# Mutating a minibinder against a lactose-family porter component

One target leucine lies where both helices of the starting binder meet the site. It belongs to component IIA of a PTS family lactose-N,N'-diacetylchitobiose-beta-glucoside (Lac) porter from Carnobacterium. All structures and binding effects here are model predictions, not experimental findings.

Target: MRDERTLNLTEQALKIILHAGDGKLLTTEALKHLENGESMQAEKKLDQAQESLRIARGTQMDVIQMETNGQKVPHLHLFAHAQDILMTATSEWTMATHIAVLVNKEDT

Starting binder: SDDDDDEEDEDELDEELNRAIDRLMGLVDILQYRIQRVRRADDGISEASMDKIKEKIIKIILKIVKAFLDLLDEDEDDEEEESQ

Co-folded model of the target and the binder:
């Protein structure tokens, strides 16, 4: 019972980490495309990042629902780390989307 | 209270489990880099295919975590190896 809750939270944390991390890397690639004037490629990378981040956020909400339903969620550093990665990835993606808009205005 | 002994035992186990999982963070970083390599090798790969790759990675890591939890229940050679 305790091991199953720990494994489930670990699975959720890993899902957040891998999807948010993928979004973070795709966002960095998009910014590199913008630096090279490659707006179409940048937009593709930002769209891919957005999808990865959506999955990570959905996974985070699933864990939050567990706590809201009164289930005891184990304290794992991995889950705290996953939330930190998701937060920074979301912020980076958000800023990158604004940069892309500004760059596209200048290019047109 | 009755919870003091149980909480202390869970805190110690949680700390040991967290240290083991923290060591897996390096493996997770390597596997994250592998995901990027797959995208570069196949620019047309679908997000559904990428999600399946991520799920396979998660399953592998969970097997490692499960094996570690089993070793903690036995409380045997892992502590000797880690103390080395």
């Amino acid at each position: 019972m305790r091991d199953e809750r720990t494994l489930n939270l670990t699975e959720q944390a890993l899902k957040i980490i891998l999807h948010a991390g993928d979004g973070k890397l795709l966002t960095t690639e998009a910014l590199k495309h913008l630096e090279n004037g490659e707006s179409m490629q940048a937009e593709k990378k930002l769209d891919q990042a957005q999808e990865s981040l959506r999955i990570a956020r959905g996974t985070q909400m699933d864990v939050i629902q567990m706590e809201t339903n009164g289930q005891k969620v184990p304290h794992l550093h991995l889950f705290a780390h996953a939330q930190d990665i998701l937060m920074t990835a979301t912020s980076e993606w958000t800023m990158a989307t604004h940069i892309a808009v500004l760059v596209n205005k200048e290019d047109t | 209270s009755d919870d003091d002994d149980d909480e202390e035992d869970e805190d110690e186990l949680d700390e040991e489990l967290n240290r083991a999982i923290d060591r897996l963070m390096g493996l997770v970083d390597i596997l994250q880099y592998r995901i990027q390599r797959v995208r570069r090798a196949d620019d047309g790969i679908s997000e559904a295919s990428m999600d399946k790759i991520k799920e396979k990675i998660i399953k592998i890591i969970l097997k490692i975590v499960k094996a570690f939890l089993d070793l903690l229940d036995e409380d045997e050679d892992d502590e000797e190896e880690e103390s080395q």

Each step mutates the template, the best design so far. Mutated positions always belong to the binder.

## Q32->D/R39->H

Is predicted binding diminished in this variant? Yes, severely, and no reliable complex emerges. On the first helix, Q32 hydrogen-bonds to the backbone of target L18, and R39 forms a salt bridge with target D22. Aspartate brings negative charge near that acid, while histidine is short and mostly neutral. Either could be responsible.

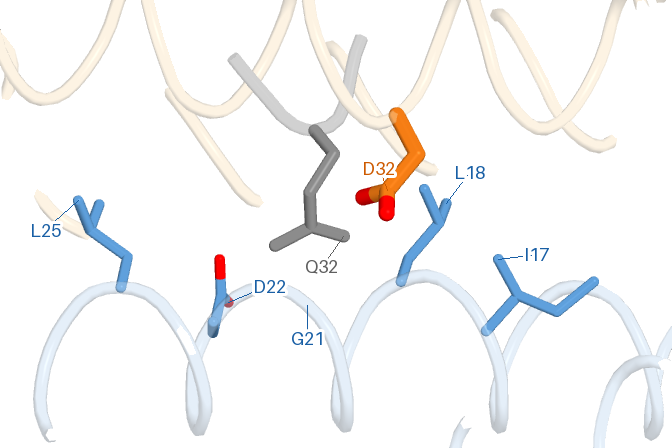
Q32->D near target L18, G21 and D22, with the old side chain gray, the new one orange and target residues blue. These views use one predicted model apiece and draw its polar contacts as dashes; the discussion ignores those that don't recur across predictions.

## D29->A/Y33->E

What do these mutations do to predicted affinity? They leave it about the same, and the template stays. Neither first-helix position holds a lasting target contact before or after.

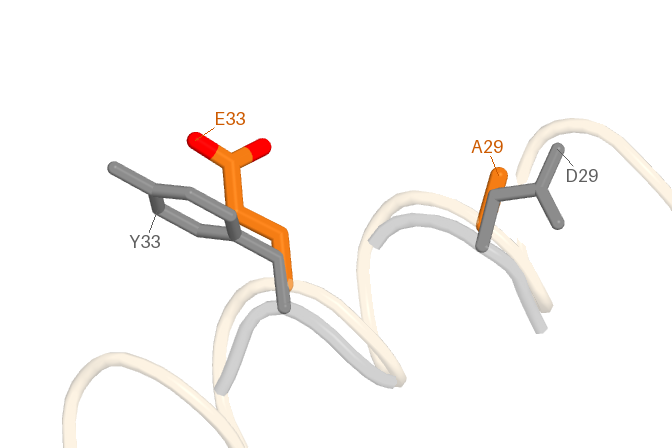
D29->A/Y33->E, with no target residue close enough to draw.

## D22->E/Q32->R/D51->G

How does this trio affect modelled binding strength? It decreases. R32 reaches target I17, G21 and I85 but gives up glutamine's backbone hydrogen bond. Binder position 22 still only brushes target H77, and G51 may loosen the second helix.

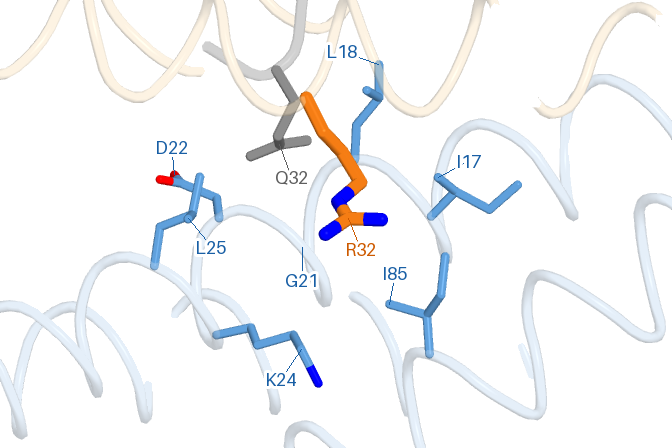
Q32->R near target I17, L18, G21 and I85.

## L13->H/Q32->H

Which is expected to bind more tightly, variant or template? The template. H13 keeps little of leucine's contact with target R2. H32 trades the backbone bond for one to target D22, which loses its salt bridge with binder R39. The new bond may compete with the old pairing.

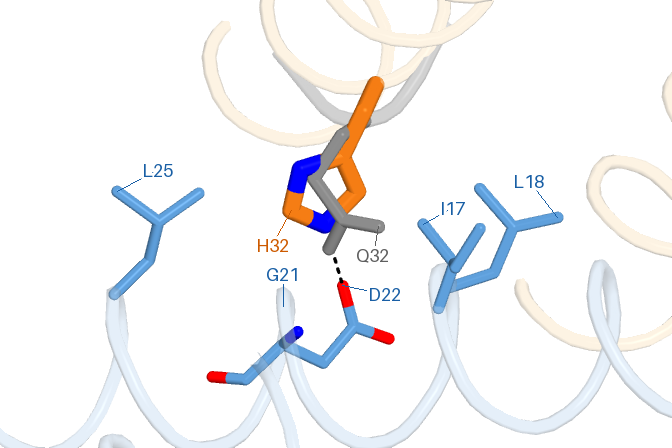
Q32->H near target L18, G21 and D22.

## I21->K/D43->Q/K66->V

Does predicted binding suffer here? Yes, greatly, with no dependable placement of the binder. I21 rests against target L78, loop residue D43 pairs with target K44, and K66 lies against target L7. Putting lysine's charge beside a leucine is one plausible cause among three.

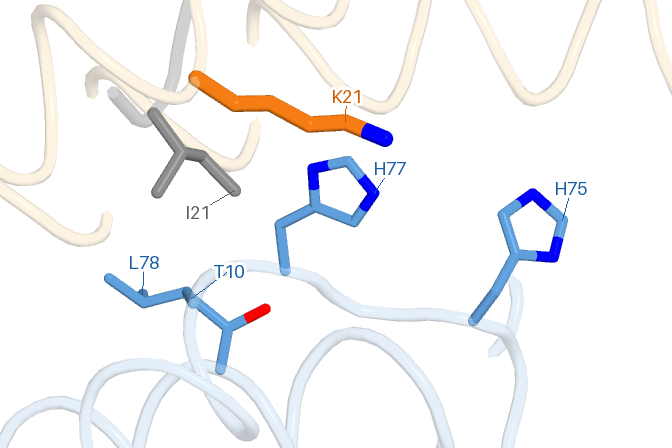
I21->K near target H77 and L78.

## L13->A/R39->N

What happens to computed affinity? It falls sharply, and the binding arrangement becomes uncertain. Both side chains shrink: alanine probably cannot reach target R2, and asparagine cannot replace the salt bridge to target D22. Both variants lacking R39 fare very poorly, though neither isolates it.

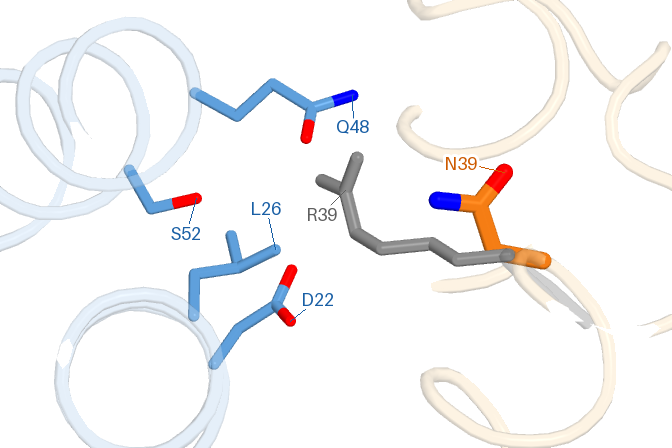
R39->N, laid onto the template's pose, near target D22 and L26.

## D14->L/K54->N

What is the impact on predicted binding strength? A large decrease, without a trustworthy complex. D14 only grazes target H75, whereas K54, on the second helix, hydrogen-bonds to target H19 and pairs with target D22. Asparagine may be too short and polar to cover this surface, but L14 could also be at fault.

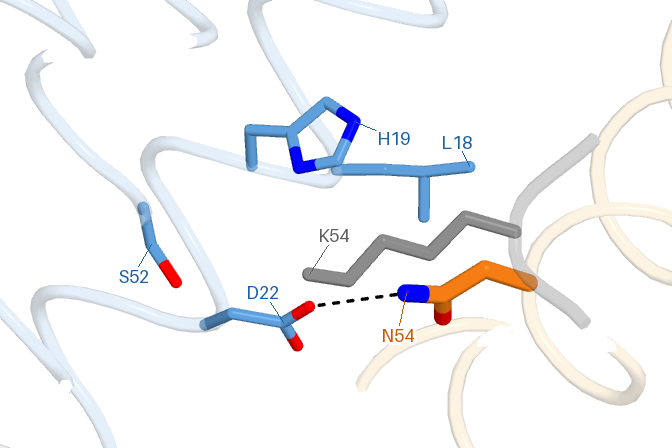
K54->N near target L18, H19 and D22.

## E47->Q/K54->I

Does the model favor variant or template? The variant, which becomes the template. I54 gives up lysine's polar bonds and settles against target L18 and H19, so that salt bridge is dispensable here. E47 makes little contact, but Q47 meets target E51 and I55 and hydrogen-bonds to target S52. Removing its charge plausibly eases the approach to that glutamate.

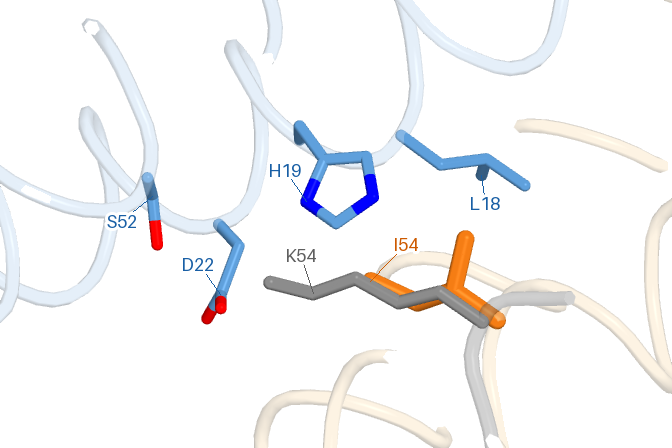
K54->I near target L18, H19 and D22.

## D22->H/I58->L

Is modelled binding weakened by this pair? Yes, drastically, leaving no credible pose. Binder D22 now hydrogen-bonds to target H77, and I58 nestles among target E11, L14, K15 and L18. Histidine may break that bond, and leucine's different branching may fit poorly.

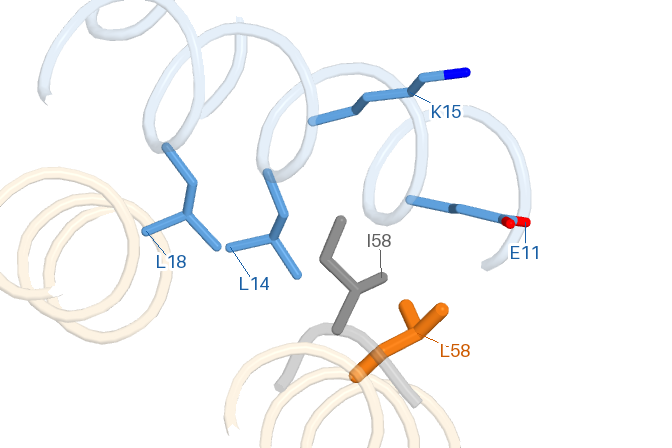
I58->L, laid onto the template's pose, near target E11, L14, K15 and L18.

## I21->L/V28->I/D51->N

What do these mutations do to expected affinity? They raise it, and all three carry forward. V28 only skims the target, while I28, one carbon larger, lies against target L14 and I17, probably filling a hydrophobic gap. Position 21 shifts from target L78 to L76, and 51 remains peripheral. Their separate contributions are unknown.

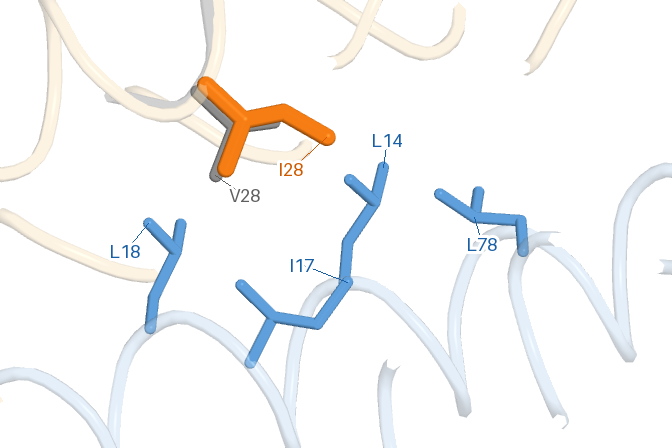
V28->I near target L14, I17 and L18.

## M25->I/D43->E/Q47->Y

How does predicted binding strength respond? It decreases. Position 25 moves from target L78 to H81. E43 loses the salt bridge that D43 now makes with target K45, and Y47 touches target Q48 and E51 but drops the hydrogen bond to target S52. The lost polar bonds may explain the decline.

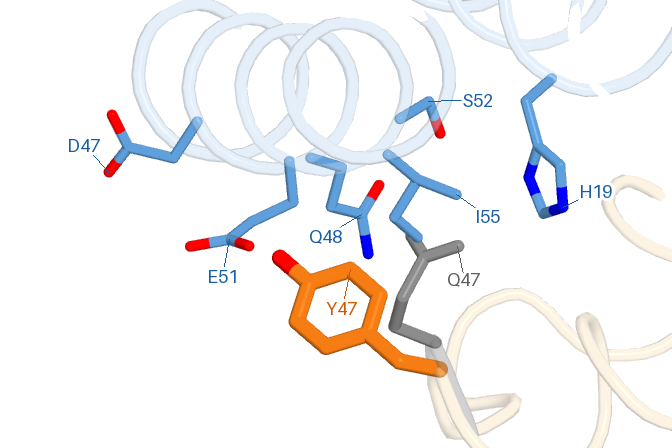
Q47->Y near target Q48, E51 and S52.

## D22->L/I54->L/I61->M

Which binds more tightly in the model, variant or template? The template, by far; the variant cannot be placed reliably. Leucine cannot keep binder D22's hydrogen bond to target H77. The other mutations reshape side chains lying against target L18 and H19 (I54) and target L14 (I61), so hydrophobicity alone may not suffice.

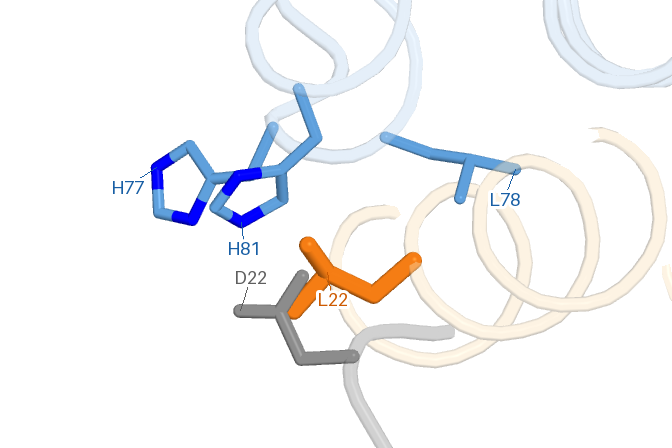
D22->L, laid onto the template's pose, near target H77, L78 and H81.

## M50->N/E82->P

Is predicted binding diminished this time? Yes. Position 50 goes from grazing target D22 to hydrogen-bonding with it, while 82, in the tail, stays off the interface. Meanwhile binder Q32 loses its backbone bond, now to target I17, and binder I35 loses target L18 and D22, perhaps outweighing the gain.

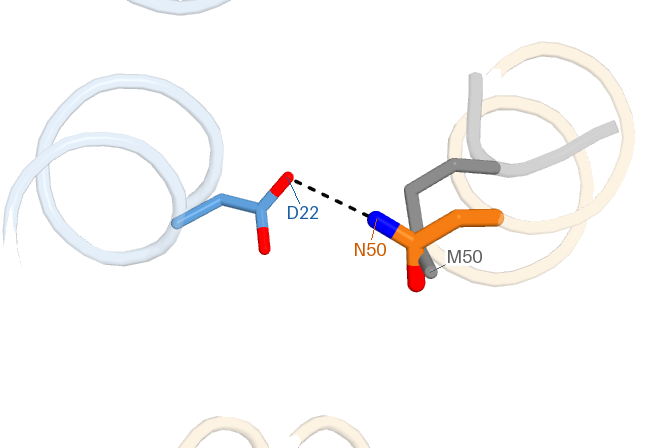
M50->N near target D22.

## A20->H/M25->I

What becomes of computed affinity? It rises, making this the template. M25 touches target L78, whereas I25 spans target L78 and H81, and binder L24 joins it against L78. Position 20 makes no lasting contact either way. Tighter packing is a likely explanation, which suggests that the earlier I25 variant suffered from its companion mutations.

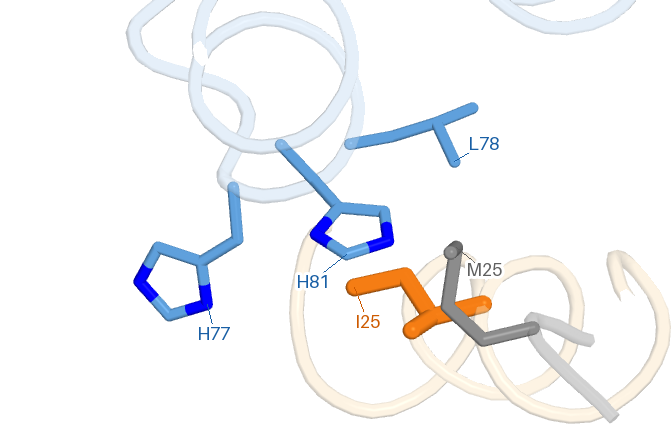
M25->I near target H77, L78 and H81.

## E15->R/L71->K

What effect does this pair have on modelled binding strength? Essentially none, so the template stands. Both positions, one on each helix, stay clear of the target and tolerate positive charge.

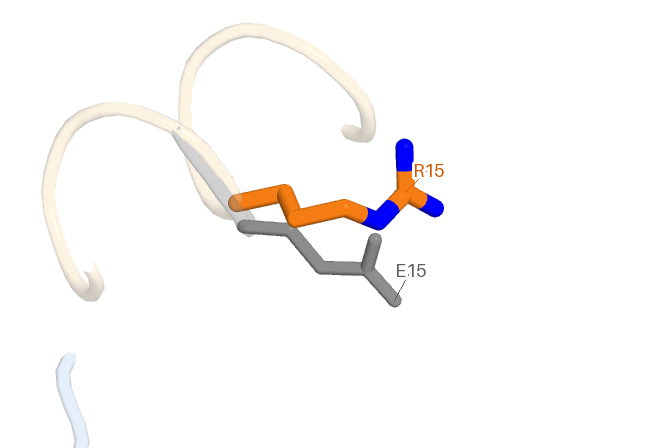
E15->R, with no target residue close enough to draw.

## I30->Q/I35->L/Q36->N

Is variant or template predicted to hold the target more tightly? The template. L35 keeps target L18 but loses isoleucine's contact with target D22. The shorter N36 still touches target L25, and position 30 remains off the interface. Binder L24 and L31 lose contacts while others gain them, so the cause is unclear.

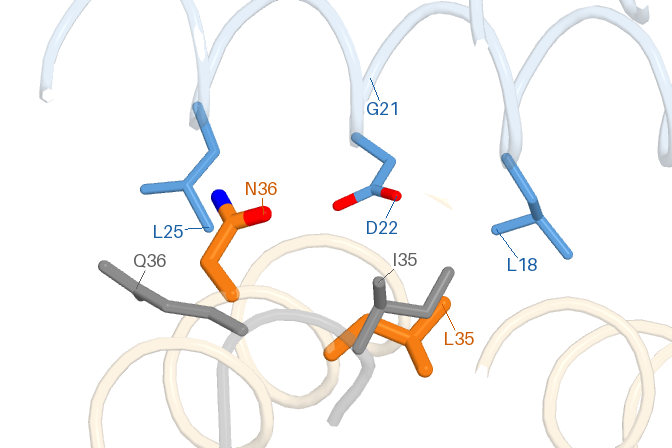
I35->L/Q36->N near target L18, D22 and L25.

## E10->Q/L13->M/L62->F

Does this variant weaken predicted binding? Yes, substantially. Q10 forfeits the salt bridge E10 now makes with target K72, and M13 leaves target R2. The bulkier F62 keeps target E11 but swaps target T10 for L7. Binder I25 also loses target L78, suggesting a wider shift.

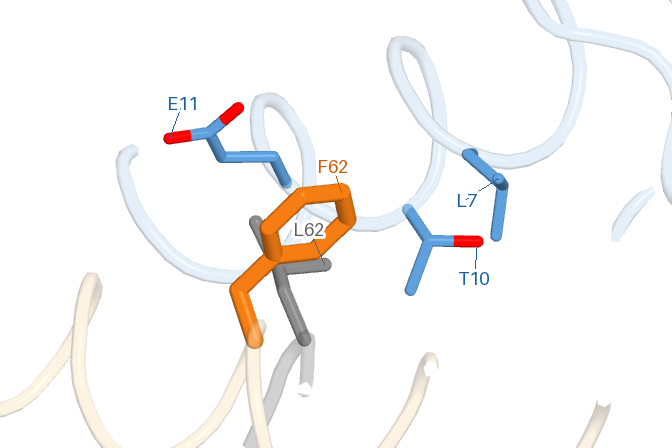
L62->F near target L7, T10 and E11.

## The resulting binder

The best design carries A20->H/I21->L/M25->I/V28->I/E47->Q/D51->N/K54->I. It is predicted to bind far better than the start, with a confidently modelled interface.

Final binder: SDDDDDEEDEDELDEELNRHLDRLIGLIDILQYRIQRVRRADDGISQASMNKIIEKIIKIILKIVKAFLDLLDEDEDDEEEESQ

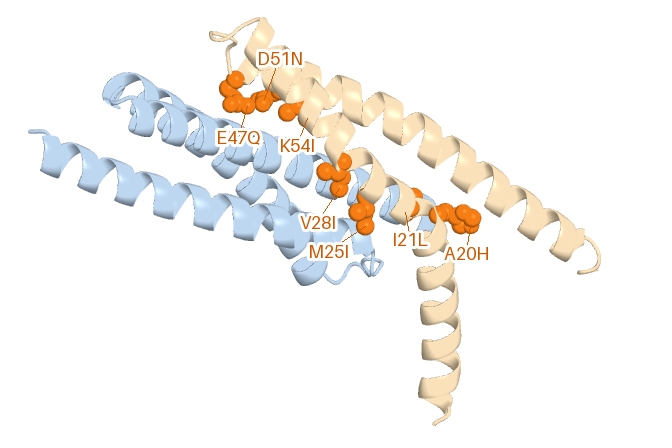
The final complex, with the target pale blue, the binder pale orange and mutated side chains as orange spheres.

## What this target wants

The predictions favor a closely fitted hydrophobic center. Binder I28, L31, I35, I54, I58 and I61 cover target L14, I17 and L18, while binder L21, L24 and I25 cover target L76, L78 and H81. Binder L62, V65 and L69 extend the contact toward target T10 and L7, and binder L13 rests against target R2.

Around this center, the model favors specific polar partners: binder R39 for target D22, Q32 for the target backbone, Q47 for target S52, binder D22 for target H77, and the acids E10 and D43 for target K72 and K45.

Variants that replace R39, Q32 or binder D22, put lysine at 21, or swap isoleucine for leucine at 35, 54 or 58 all have weaker predicted binding, so these changes are best avoided, although each comes with other mutations. Binder positions 15, 29, 33 and 71 tolerate the substitutions tried, with no predicted gain.